Interviewer: The starting design is a 94-residue minibinder: QEELEEDQESLAEQRARFAARAGAYEVLRPELARADPEYVRGVDFYVKIRAAELAGDPVAAELKAQVSETDASITEMIFLLYTGRYLRRYRERQ

Its target is an SMI1/KNR4 family protein from Micromonosporaceae: MDDLTRADLENVLPREGFAPDSYRLHGGIGANECYVLDLGPAGLEVYYSERGMKGSLRVFRTEGEACTYFLELLRRDLTTRRQQ

Co-folded model of the target and the binder:
Amino acid sequence: MDDLTRADLENVLPREGFAPDSYRLHGGIGANECYVLDLGPAGLEVYYSERGMKGSLRVFRTEGEACTYFLELLRRDLTTRRQQ
Amino acid sequence: QEELEEDQESLAEQRARFAARAGAYEVLRPELARADPEYVRGVDFYVKIRAAELAGDPVAAELKAQVSETDASITEMIFLLYTGRYLRRYRERQ
Repeated sequence: MDDLTRADLENVLPREGFAPDSYRLHGGIGANECYVLDLGPAGLEVYYSERGMKGSLRVFRTEGEACTYFLELLRRDLTTRRQQ
Repeated sequence: QEELEEDQESLAEQRARFAARAGAYEVLRPELARADPEYVRGVDFYVKIRAAELAGDPVAAELKAQVSETDASITEMIFLLYTGRYLRRYRERQ
């Protein structure tokens, strides 16, 4: 089984009902109060973005690791789902 | 550039942001505890660790050793998002 990619998440996240304003898959320019996945100088970055600040920054060597972590994060956060 | 800005904040700024968020969490906690007690237990532990870190209390290292890095980072991320959204919405309604 191939590792997850950001392209995979583009399909998976809406299908699982995650609110679009809860995440950004292609960088954090203009992001506020959401989780961000971005390619950075040291690897794939995952962080919480608020007012131009990066919170709880983690850096992954591979896209598969970053995407797996990002998906687990969204699945565990009760507040990232669209309202029904 | 901004990917490391959290590590460059002054301790005073970090303490102030945490205090505001911890206050928000105390307001939110009863509803969260009813919805998912295991989730709240995780966040309670994170809050204890972070408070100790910001106070310079060496117990922080002992507490951090009791959780996996992945669980700790996910819990911190969720705390940041939930409390940040609460504080923004609260201010908008005042």

How does the binder sit?

Designer: Mainly through its fourth helix. Binder Ile74, Met77, Leu80 and Leu81 lie across a surface that includes target Tyr35, Tyr48, Tyr69 and Leu73. Binder Ser73 hydrogen-bonds to target Arg58 and Tyr69, while binder Arg85 reaches target Asp21 and Ser22. From the first helix, binder Arg21 forms a salt bridge with target Glu50. All these structures and binding effects are computed, and only experiments could confirm them.

Interviewer: With that as the parent sequence, what does E9I/I74K do?

Designer: Predicted binding is greatly reduced, and the variant cannot be placed reliably. Binder Glu9 originally rests on target Met53, and Ile74 against target Tyr69, Glu72, Leu73 and Arg76. A charged lysine probably suits that partly greasy site poorly, though the swaps are not separated.

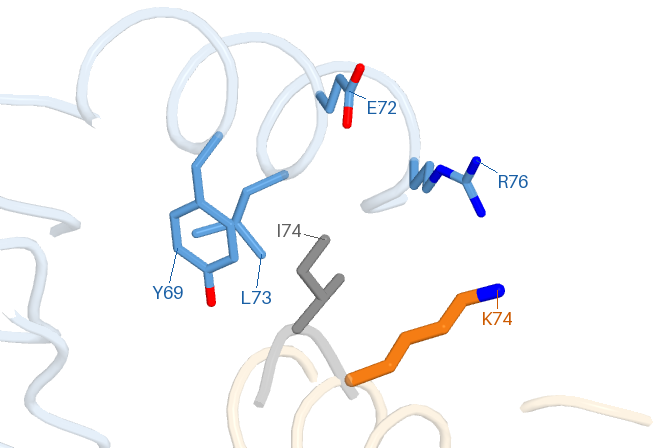
I74K beside target Tyr69, Glu72, Leu73 and Arg76, with the old side chain gray, the new orange and target residues blue. Each close-up shows one of several predicted models, with close polar atoms joined by dashes; the text goes by what most predictions agree on, which may be fewer bonds.

Interviewer: What about L80Y/R85N?

Designer: It comes out far behind in the prediction, with no dependable pose. Tyrosine may crowd the spot where binder Leu80 meets target Tyr48 and Gly55, and short, neutral asparagine cannot replace arginine's salt bridge to target Asp21. Either could be responsible.

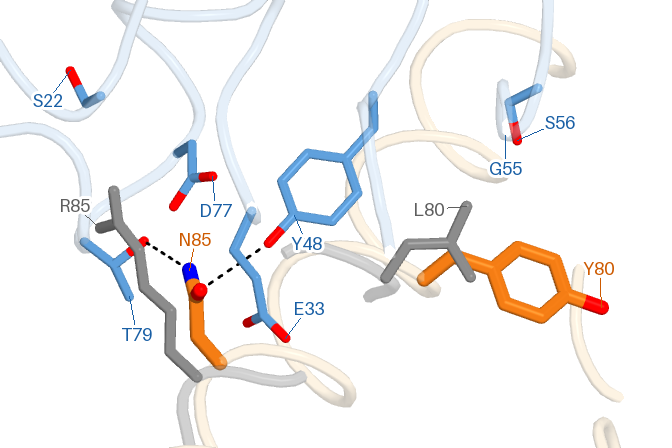
L80Y/R85N with target Ser22, Glu33, Tyr48, Gly55, Ser56, Asp77 and Thr79.

Interviewer: And E5D/E76R?

Designer: The modelled interaction gets weaker, and the placement becomes uncertain. In the parent sequence, loop residue Glu5 only grazes target Gly52 and Met53, whereas Glu76 hydrogen-bonds to target Ser56. That makes the charge reversal at 76 the likelier cause, though unproven.

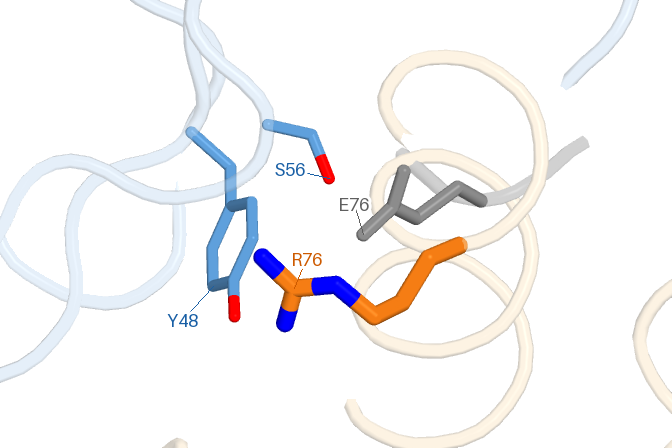
E76R near target Tyr48 and Ser56.

Interviewer: How does Y82I fare?

Designer: Predicted binding is greatly improved, and this becomes the parent sequence. Both side chains reach from the fourth helix to target Thr79, and binder Arg85 gains packing against target Glu33. A compact hydrophobic group may fit better than the ring, although these modest contact changes hardly explain so large a gain.

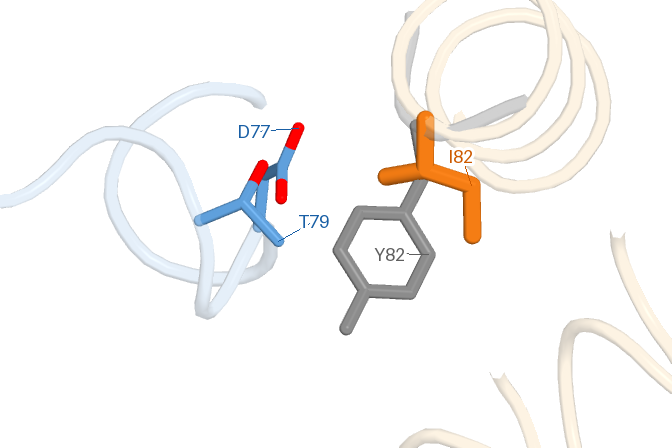
Y82I beside target Asp77 and Thr79.

Interviewer: What happens with T75N?

Designer: Predicted binding is essentially unchanged, so the swap is not kept. Either residue only brushes target Arg76, suggesting that this fourth-helix position contributes little.

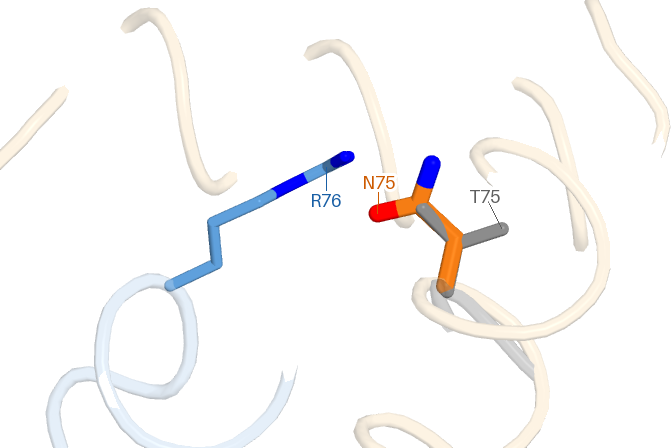
T75N near target Arg76.

Interviewer: And I78P?

Designer: It is predicted to diminish binding sharply, leaving no trustworthy pose. Binder Ile78 lies against target Arg76 and Asp77. Proline lacks the backbone hydrogen a helix needs, so it probably distorts the main binding helix as well as losing that packing.

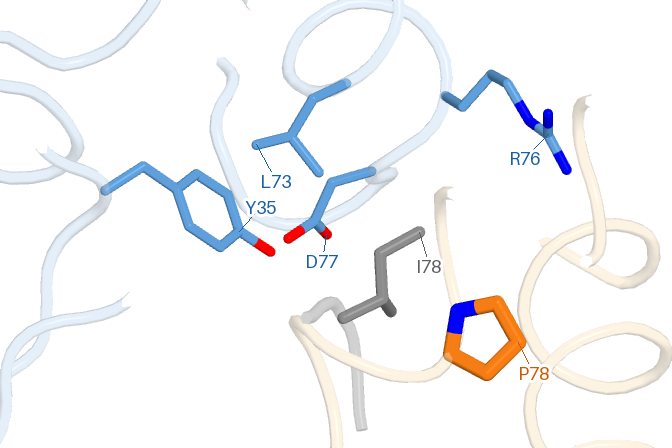
I78P laid onto the parent sequence's pose, with target Tyr35, Leu73, Arg76 and Asp77.

Interviewer: What does I74M do?

Designer: The modelled interaction gets much weaker. Methionine still touches target Tyr69, Glu72, Leu73 and Arg76, and its neighbours gain some packing, but binder Ser73 loses its hydrogen bond to target Tyr69. The longer, unbranched chain may shift the helix, which suggests that shape matters here as well as hydrophobicity.

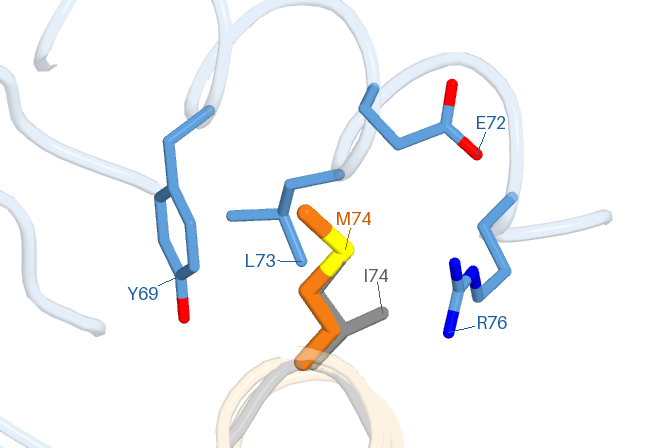
I74M among target Tyr69, Glu72, Leu73 and Arg76.

Interviewer: How about R85K?

Designer: Predicted binding is heavily reduced, with no clear bound arrangement. In the current parent sequence, Arg85 hydrogen-bonds to the backbone of target Asp21 and Glu33. Lysine keeps the charge, but its single amino group probably cannot span those partners as arginine's broad, flat tip does.

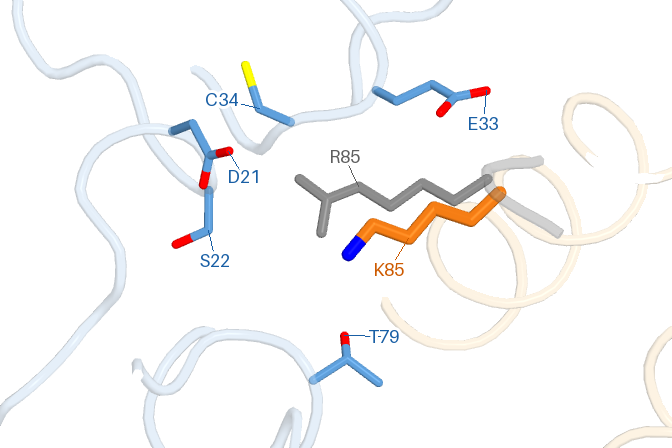
R85K with target Asp21, Ser22, Glu33, Cys34 and Thr79.

Interviewer: What about R21G, in the first helix?

Designer: This variant comes out far behind in the prediction and has no reliable placement. Glycine removes the side chain that pairs with target Glu50, and its flexibility may also loosen the helix.

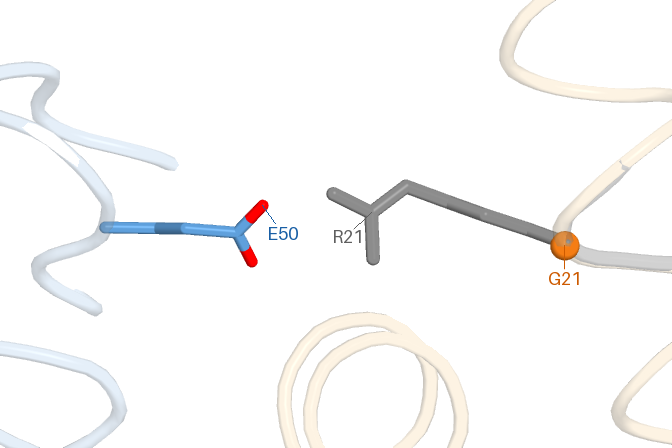
R21G laid onto the parent sequence's pose, near target Glu50.

Interviewer: And R21P?

Designer: Predicted binding is again greatly reduced, and the pose is uncertain. Proline cannot form the salt bridge to target Glu50 either. Since glycine and proline both disfavor helices, these variants cannot distinguish lost charge from disturbed structure.

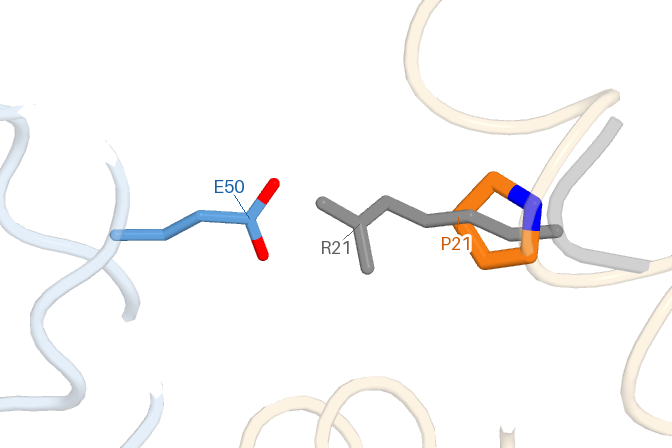
R21P overlaid on the parent sequence's pose, beside target Glu50.

Interviewer: What comes of D36N/I74T?

Designer: The pair is predicted to diminish binding severely, and no convincing complex emerges. Beforehand, binder Asp36 touches target Leu78 from a loop. Threonine at 74 keeps isoleucine's branching but is smaller and polar, plausibly a poor match for target Tyr69 and Leu73. The loop swap could also contribute.

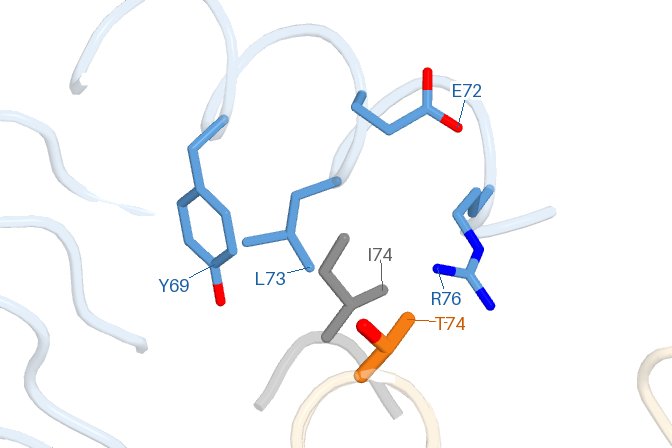
I74T with target Tyr69, Glu72, Leu73 and Arg76.

Interviewer: How does L81D compare?

Designer: It comes out behind in the prediction. Binder Leu81 covers target Cys34, Tyr35 and Tyr48. Aspartate keeps the tyrosine contacts but brings a negative charge near target Asp77, and binder Arg85 trades its bonds to the target backbone for one to target Thr79. Repulsion and that rearrangement may explain the loss.

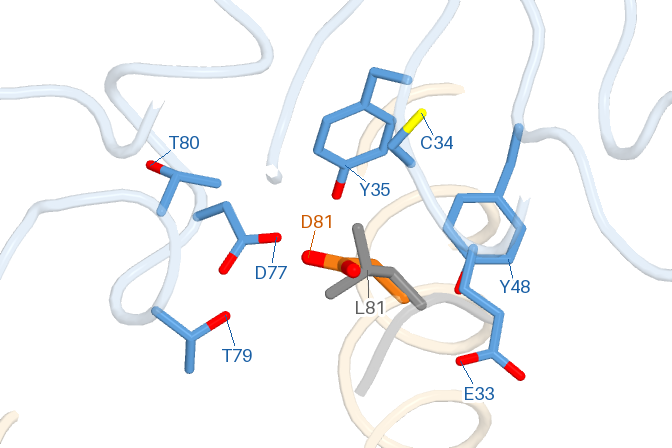
L81D among target residues including Cys34, Tyr35, Tyr48 and Asp77.

Interviewer: And S73D?

Designer: The modelled interaction gets much weaker. Aspartate forms a salt bridge with target Arg58 and keeps the backbone hydrogen bond with target Ser56, but serine's bond to target Tyr69 disappears. The site seems to prefer a small hydroxyl group, even over a complementary charge.

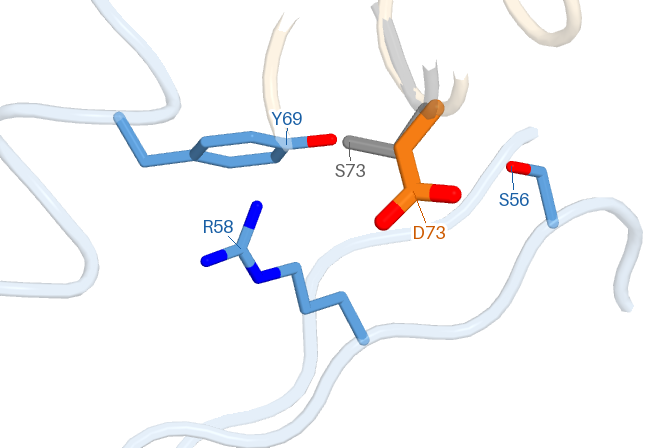
S73D beside target Ser56, Arg58 and Tyr69.

Interviewer: What does L80N do?

Designer: Predicted binding is sharply reduced, without a settled pose. Leucine gives target Tyr48 and Gly55 a nonpolar partner. Asparagine is similar in size, but its amide is probably costly to bury there.

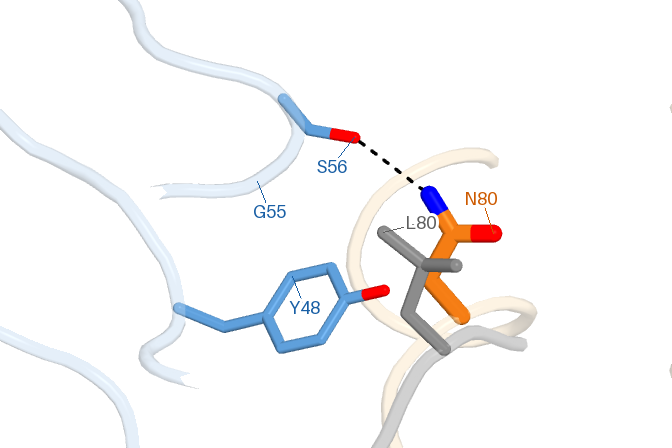
L80N near target Tyr48, Gly55 and Ser56.

Interviewer: What about Y39M, in the second helix?

Designer: It comes out ahead in the prediction and joins Y82I in the parent sequence. Methionine keeps tyrosine's packing against target Asp77 and Leu78, while giving up the contact with target Arg76 and the hydrogen bond to Asp77. Elsewhere, binder Glu5 gains contact with target Lys54. A flexible chain may settle more easily here, but the contacts offer no clear explanation.

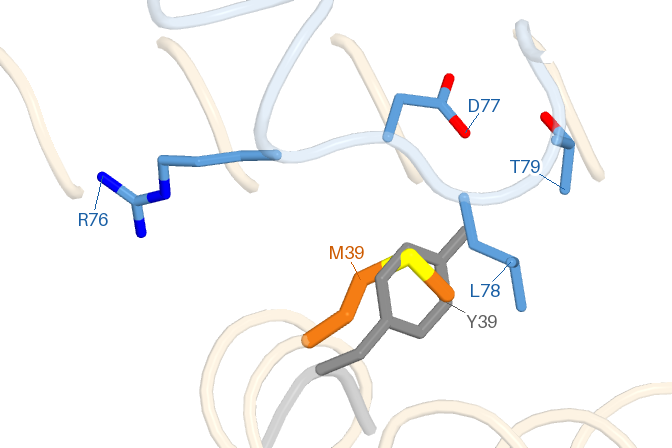
Y39M with target Arg76, Asp77, Leu78 and Thr79.

Interviewer: How does L81F fare?

Designer: Predicted binding is about the same, so leucine stays. Phenylalanine retains target Cys34, Tyr35 and Tyr48 and also reaches target Ser22 and Thr80. There appears to be room for a ring, though touching more residues brings no evident benefit.

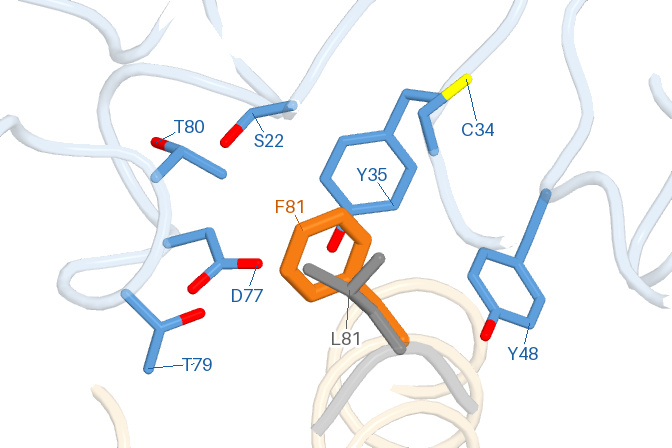
L81F among target residues including Ser22, Cys34, Tyr35, Tyr48 and Thr80.

Interviewer: And I74V/E76N?

Designer: The modelled interaction gets far weaker. The shorter valine loses contact with target Glu72, while asparagine keeps the hydrogen bond to target Ser56 without glutamate's packing. Binder Glu5 also lets go of target Lys54. A looser fit is plausible, but neither swap can be blamed alone.

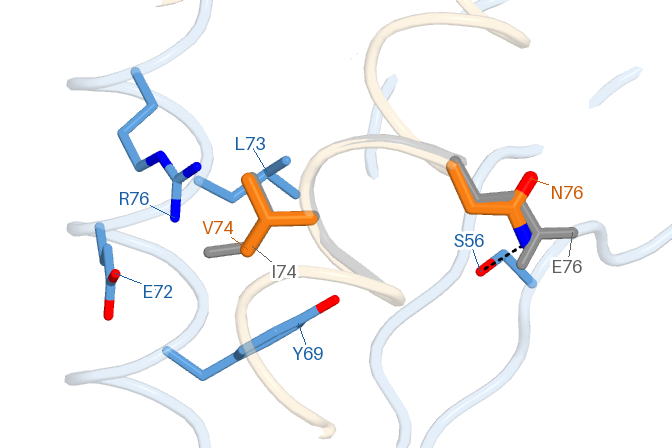
I74V/E76N with target Ser56, Tyr69, Glu72, Leu73 and Arg76.

Interviewer: What happens with E9L/R21K?

Designer: It is predicted to boost binding, and both swaps are kept. Binder Glu9 has no consistent partner in the parent sequence, whereas leucine rests on target Met53. Lysine preserves the salt bridge to target Glu50. Binder Leu4 gains backbone hydrogen bonds with target Gly52 and Lys54, and binder Glu3 replaces Glu5 against that lysine. Leucine may help anchor the loop, though the credit belongs to the pair.

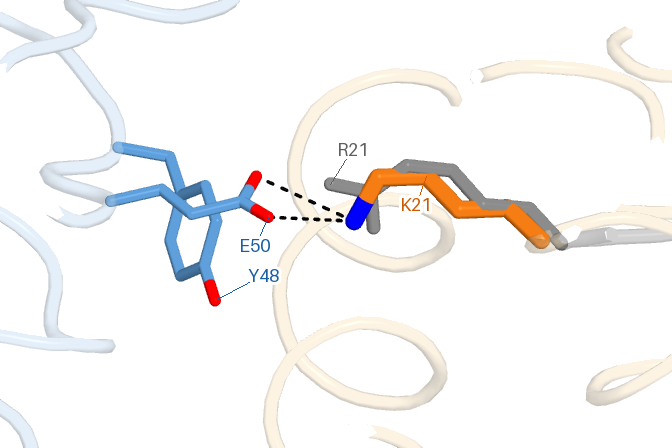
R21K beside target Tyr48 and Glu50.

Interviewer: Which design ranks highest overall?

Designer: The one carrying E9L/R21K/Y39M/Y82I, which comes out far ahead of the start in the prediction and has a confidently modelled interface: QEELEEDQLSLAEQRARFAAKAGAYEVLRPELARADPEMVRGVDFYVKIRAAELAGDPVAAELKAQVSETDASITEMIFLLITGRYLRRYRERQ

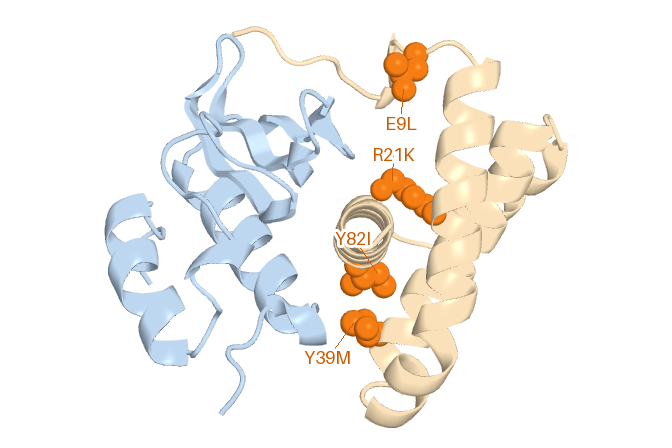
The final complex, with the target pale blue, the binder pale orange and the E9L/R21K/Y39M/Y82I side chains as orange spheres.

Interviewer: So what does this target want from a binder?

Designer: The predictions favor an intact fourth helix with a closely fitted hydrophobic face. On the binder, that means isoleucine at 74 and 78, leucine at 80, leucine or phenylalanine at 81, and isoleucine over tyrosine at 82. Met77 sits centrally, though no variant tests it. They also favor particular polar groups at either end: binder Ser73 for target Arg58 and Tyr69, and binder Arg85 for the backbone of target Asp21 and Glu33.

Beyond that helix, they favor a positive side chain at binder position 21 facing target Glu50, methionine at 39, and possibly leucine at 9 against target Met53. They disfavor proline or glycine where tried in the contacting helices, polar replacements on the hydrophobic face, and aspartate at 73. Even conservative swaps deserve caution, since methionine at 74 and lysine at 85 both greatly reduce predicted binding.